Designing a minibinder against a Lactococcus ASCH domain-containing protein

Our target is an ASCH domain-containing protein from Lactococcus: MDVEKMMRQAGFDPADFGSAYVFGNDTENITNPALADDLAELVRLGVKTATTSALIDYERENEALPVADGKVDLILNSTLELVAIVRNRNVYVTTFDQVSKEHAFKEGEGLPEHCFGKKFEEVSESDRSFVLEYWRRVHEQFFRRTNVYSPKMRVVCEEFEVLYPISH

We start from this minibinder: MEKLTEEEREGFRRKLEDLAAGRVDAEGLYFDIYKFSKENGLESEAAAKFRSVLRRAVDAPSPEELERAIDRLRKLLE

Co-folded model of the target and the binder:
């Protein structure tokens, strides 16, 4: 994986590099390639513009939290190929049970078909609530698999804009 | 508005019949659709939308929600 080459080929200065990651997987051990590829595709399409991670994972690795500082992150697929480049617009910590409907909607997973491609402001309150309920089920299952789930667990919410590929 | 291609529709329809017949469960179908898409280069927005609805079916909390998801998938293939 050659981050500098990926950055330059996409028209970005490597000095602006923040991180590179594969959704739902460790980049060194891909165990769920379908999830990685599907979520990356949602980012490429502009449907997914947010992600949520467990704060304890940063703490266990002594890793600095992401920030909205102008650096860019590379979204990779299950074969570590560049799919999209994003830039965080908002990063905050909250508890699992306090994740907002808007953040859950921006995660882009499992949207009702009539909501696909729409902005949060364009969908009904009933659809917003449905998406939050779905988000909670899926993420509870994910966090239980890694033994970190509780309703009060701290999560890092990243909300980002998609810079590559350029949407025209 | 992007639509599923005829190849995508036919392939997905055959796999949806397997779910309806009980030959696969929703998680198995999700994996099969993913693999079919990769093998045939089916990367359209409409295919992504179909897989998104199918992923919701995998996580359905009740038989009623699963049935509703299957009905939505059928509609997407019409």

All the structures and binding effects we discuss are computed predictions, not laboratory measurements.

(1) We begin with Ala48→Asn, in the binder's third helix, where alanine only grazes the target's Glu41, Leu45 and Phe116. The mutation is predicted to be deleterious, so the starting design remains our incumbent, the best so far. The mutant cannot be placed reliably on the target; perhaps a larger, polar side chain fits poorly here.

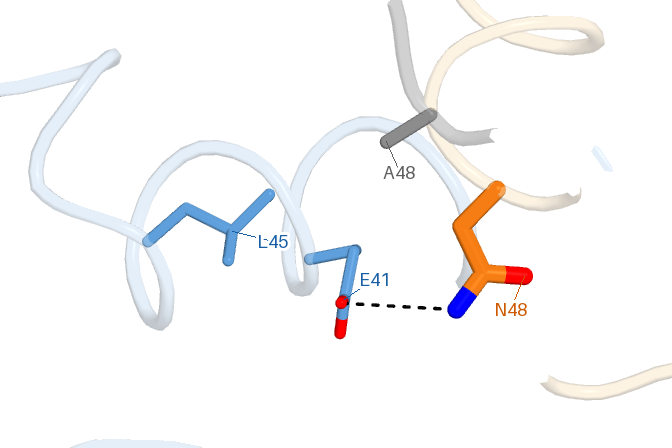
Ala48→Asn near target Glu41 and Leu45, with the old side chain gray, the new one orange and target residues blue. Dashes in these pictures mark polar contacts in a single prediction; some don't hold up in repeat predictions, and the text doesn't count them.

(2) Next comes Lys49→Ala/Asp59→Asn, in the same helix. Lys49 rests against target Glu113 and Phe116, while Asp59 contacts target Tyr134, Arg137 and Val138. The modelled interaction gets weaker, and we discard the pair. With no trustworthy binding geometry and two changes at once, we cannot blame either mutation individually.

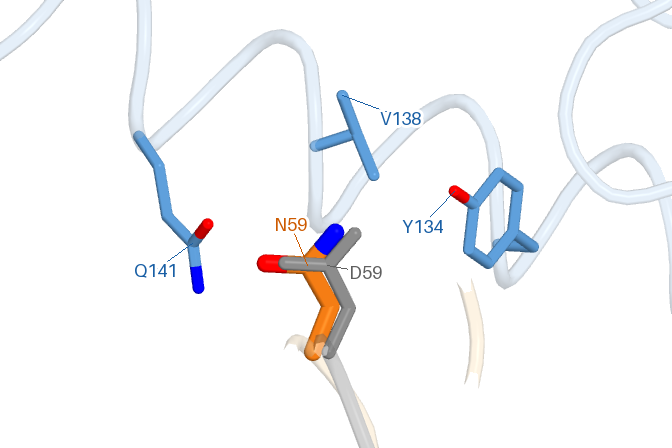
Asp59→Asn near target Tyr134, Val138 and Gln141, with the mutant superimposed on the earlier design's pose.

(3) What about Lys49→Arg, which keeps the positive charge beside target Glu113 and Phe116? It is expected to reduce affinity, so lysine stays. The mutant's placement is uncertain, but charge alone seems insufficient: lysine's slimmer tip may fit better than arginine's broad guanidinium group.

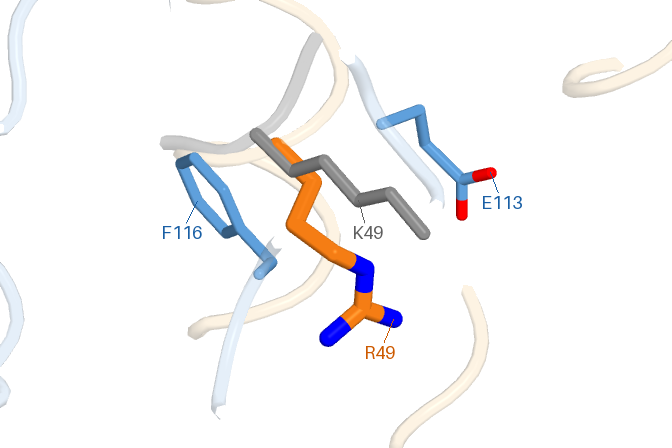
Lys49→Arg beside target Glu113 and Phe116.

(4) Now consider Tyr30→Asn/Arg72→His. In the binder's second helix, Tyr30 touches target Ala34 and hydrogen-bonds to Asp38; in its fourth, Arg72 forms a salt bridge with target Glu113. The pair is predicted to be deleterious and is dropped. No dependable complex emerges, though the shorter side chains might fail to reach their partners.

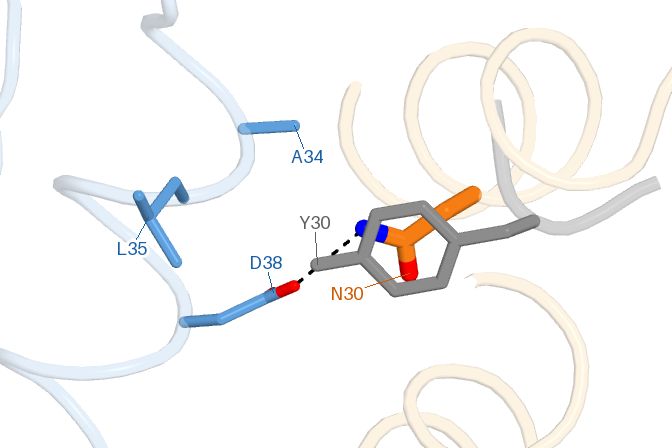
Tyr30→Asn with target Ala34, Leu35 and Asp38.

(5) In Glu43→Ile/Arg72→Tyr, we replace a loop glutamate that brushes target Glu41 and Arg44, along with the arginine paired with target Glu113. The modelled interaction gets much stronger, and this mutant becomes the incumbent. Ile43 lies against target Arg44, and Tyr72 against Glu113. Both may cover the hydrocarbon stems of these charged residues, although this comparison cannot divide the credit.

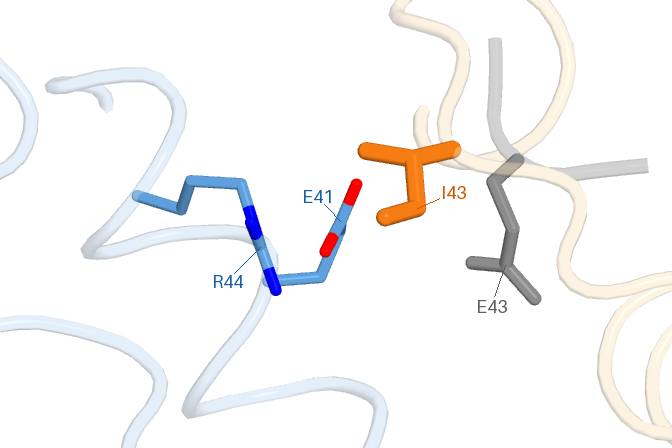
Glu43→Ile near target Glu41 and Arg44.

(6) Here is Asp59→Asn alone. The incumbent's aspartate hydrogen-bonds to target Tyr134 and nestles against that ring and Val138. The change is expected to enhance affinity, and we carry it forward. Asparagine preserves those contacts and adds a backbone hydrogen bond to target Arg137. Elsewhere, binder Glu45 meets target Leu45, binder Pro61 meets target Arg137, and binder Arg55 forms a salt bridge with target Glu109. A neutral amide probably costs less to shelter from water than a carboxylate.

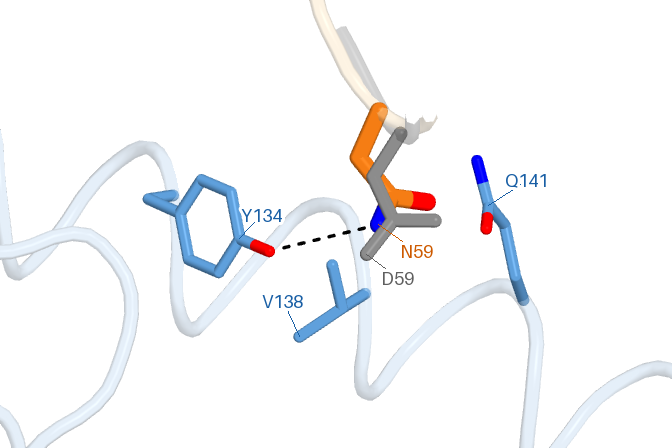
Asp59→Asn alongside target Tyr134, Val138 and Gln141.

(7) Back in the second helix, Phe31→Arg replaces a ring that leans on target Ala34. The prediction is a weaker interaction, so phenylalanine remains. Arginine finds no lasting partner, and binder Lys38 loses its salt bridge to target Asp37. The alanine's methyl group apparently prefers a nonpolar neighbor.

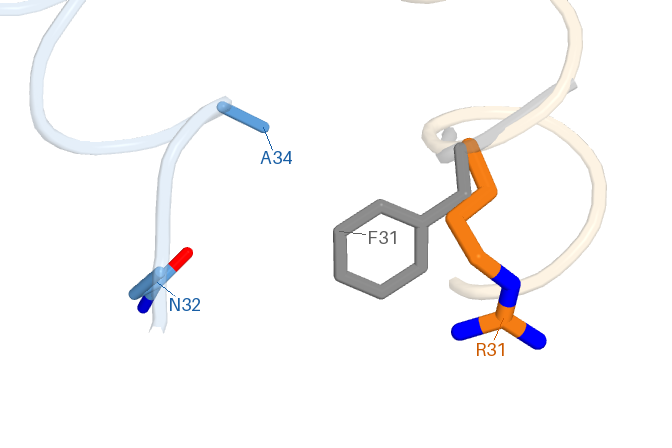
Phe31→Arg near target Asn32 and Ala34.

(8) Glu45→His changes a third-helix residue lying against target Leu45. This is predicted to be deleterious, and the incumbent stands. Histidine touches the same leucine, so the contacts do not explain the difference.

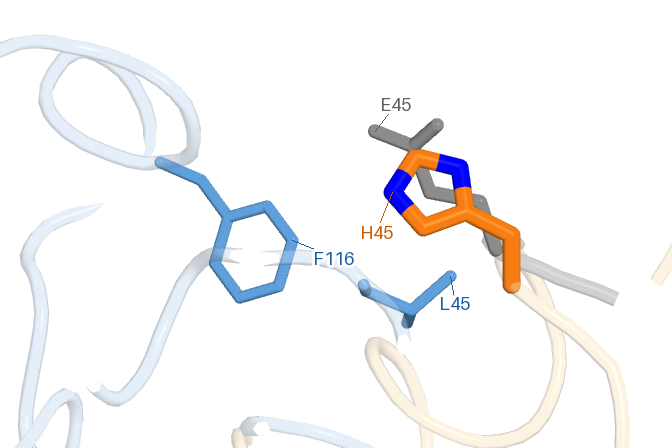
Glu45→His with target Leu45 and Phe116.

(9) With Asn59→Arg, we revisit the residue that touches target Val138 and hydrogen-bonds to Tyr134 and Arg137. The modelled interaction becomes far weaker, and we keep asparagine. Arginine still lies against target Tyr134, but the hydrogen bonds and the valine contact disappear. It is probably too long for this site.

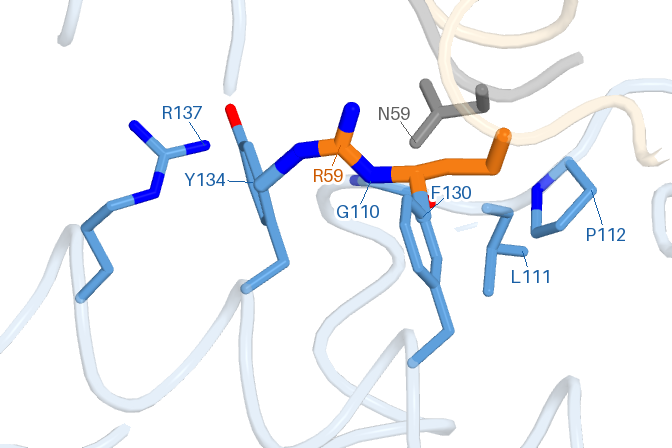
Asn59→Arg amid target residues including Phe130, Tyr134 and Arg137, with the old binder superimposed on the new pose.

(10) One helical turn away, Arg55→Leu replaces a side chain that forms salt bridges with target Asp38 and Glu109. The mutation is expected to reduce affinity sharply and is rejected. Leucine merely skims target Tyr134, and binder Lys38 no longer pairs with target Asp37. This acidic patch seems to need arginine's charge and reach, and leucine offers neither.

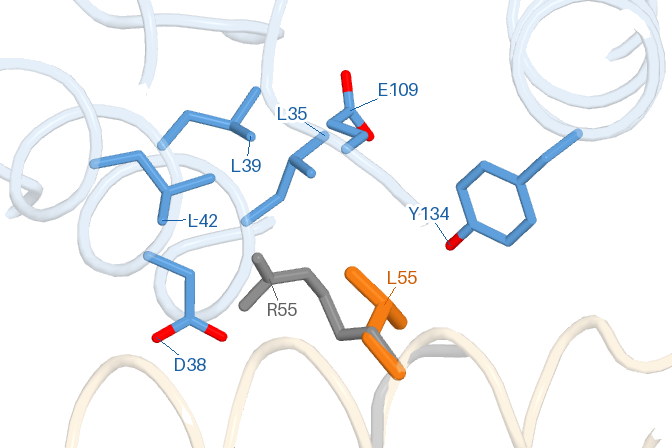
Arg55→Leu among target residues including Asp38, Glu109 and Tyr134.

(11) Lys3→Gly takes us to a loop near the binder's amino terminus, where lysine has no persistent contact with the target. The mutation is predicted to be beneficial and joins the incumbent. Glycine has no steady partner either, but binder Tyr30 now presses against target Asp38, and binder Arg55 gains a backbone hydrogen bond to target Tyr134. The effect is presumably indirect, and its cause is unclear.

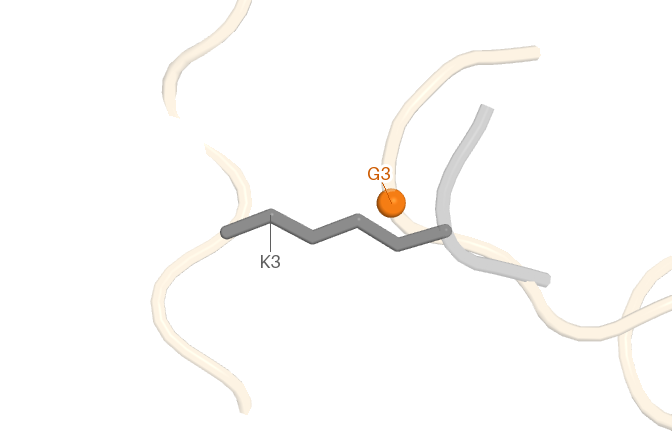
Lys3→Gly, with no target residue near enough to show.

(12) Glu45→Leu/Pro63→Asp alters both the glutamate beside target Leu45 and a fourth-helix proline with no stable target contact. Together they weaken the modelled interaction, so neither is kept. The new leucine only brushes target Leu45, Val47 and Phe116, and the aspartate finds no partner. Binder Ile43 regains its packing against target Arg44, but hydrogen bonds vanish between binder Arg55 and target Tyr134, and between binder Arg56 and the backbone of target Leu111. Either mutation might have shifted the third helix.

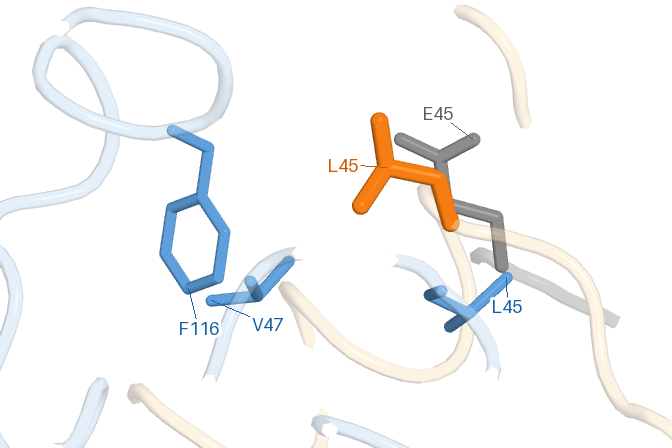
Glu45→Leu near target Leu45, Val47 and Phe116.

(13) Tyr72→Arg restores the starting residue where tyrosine now rests on target Glu113 and hydrogen-bonds to its backbone. The reversal is predicted to be strongly deleterious, and tyrosine stays. The mutant has no reliable docking arrangement. This single change shows that Tyr72 matters in its own right, and suggests that its ring and hydrogen bond serve better than an opposite charge.

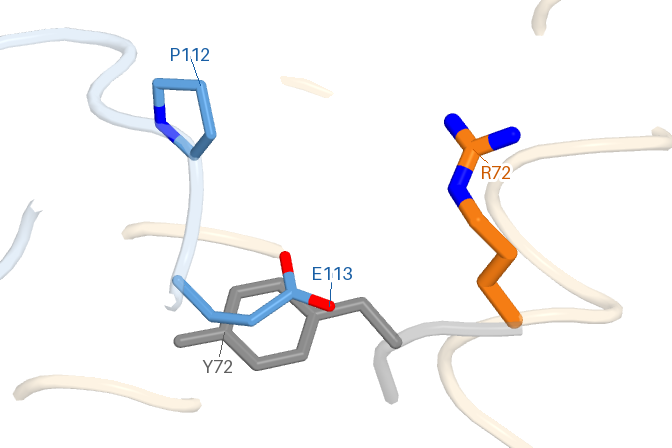
Tyr72→Arg beside target Pro112 and Glu113.

(14) Asn59→Asp returns a negative charge to the position touching target Tyr134, Arg137 and Val138. We see a much weaker modelled interaction, and the incumbent holds. Aspartate keeps the tyrosine and valine contacts but lacks the backbone hydrogen bond to target Arg137. Binder Arg51 and Arg55 also lose their packing against target Asp38, and Arg55 its salt bridge to target Glu109. Since aspartate and asparagine are nearly the same size, charge is the likely cause.

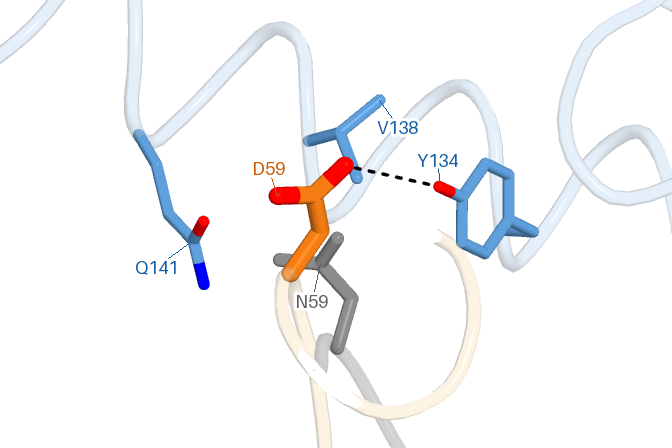
Asn59→Asp with target Tyr134, Val138 and Gln141.

(15) Arg51→Pro changes a third-helix residue that lies against target Asp38 and forms a salt bridge with it. This is expected to reduce affinity greatly, so we retain arginine. Proline still touches that aspartate but cannot pair with its charge. Although binder Tyr34 picks up target Pro33, binder Arg55 loses its packing against target Asp38, and binder Asn59 lets go of target Tyr134. Proline, which lacks a backbone amide hydrogen, probably distorts the helix carrying Arg55 and Asn59.

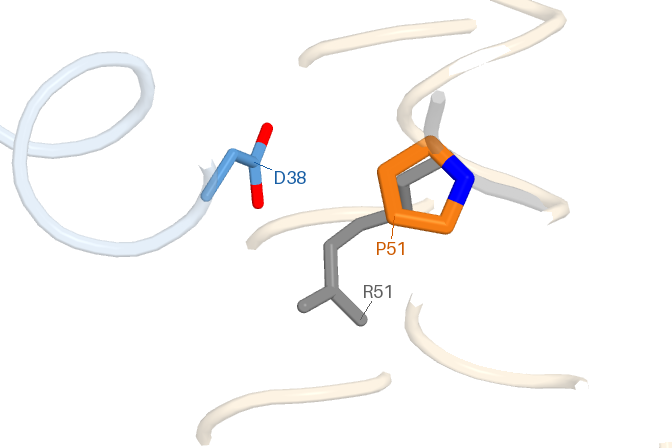
Arg51→Pro beside target Asp38.

Our best design overall is therefore mutant 11, carrying Lys3→Gly/Glu43→Ile/Asp59→Asn/Arg72→Tyr. Its interface is confidently predicted, and its modelled interaction is far stronger than the starting design's.

Here is its sequence: MEGLTEEEREGFRRKLEDLAAGRVDAEGLYFDIYKFSKENGLISEAAAKFRSVLRRAVNAPSPEELERAIDYLRKLLE

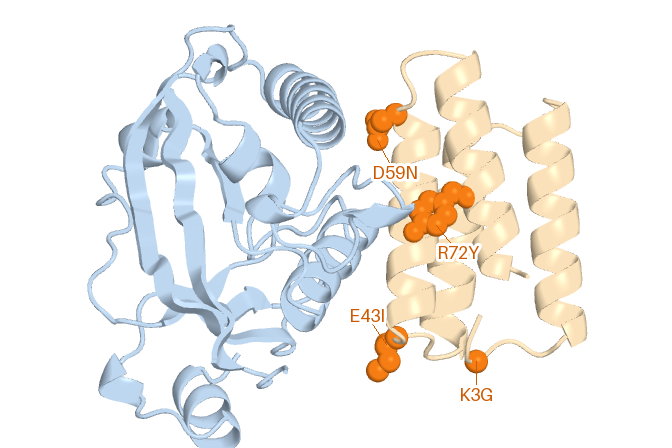
The whole final complex, with the target pale blue, the binder pale orange and side chains that differ from the start as orange spheres.

So what does this target want? The predictions favor an intact third helix with long, positive side chains: binder Arg51 and Arg55 facing target Asp38, with Arg55 also reaching target Glu109. Beside them, binder Arg56, never varied, lies against target Gly110, Phe130 and Tyr134. At binder position 59, they favor a compact, neutral hydrogen-bonding residue, asparagine, against target Tyr134, Arg137 and Val138. At position 72, they favor tyrosine against target Glu113.

On the binder's second helix, the aromatic Tyr30, Phe31 and Tyr34 gather around target Ala34, while Lys38 pairs with target Asp37. The predictions also support keeping the binder's Glu45, small Ala48 and Lys49. Its Ile43 contacts target Arg44 but is never tested alone, and Gly3 appears to help indirectly.

The choices to avoid in the binder, by these predictions, are proline at 51, leucine at 55, aspartate or arginine at 59, and arginine at 31 or 72. Pairing opposite charges appears valuable around target Asp38 and Glu109, but at target Glu113 the predictions favor a ring that can also hydrogen-bond to the backbone.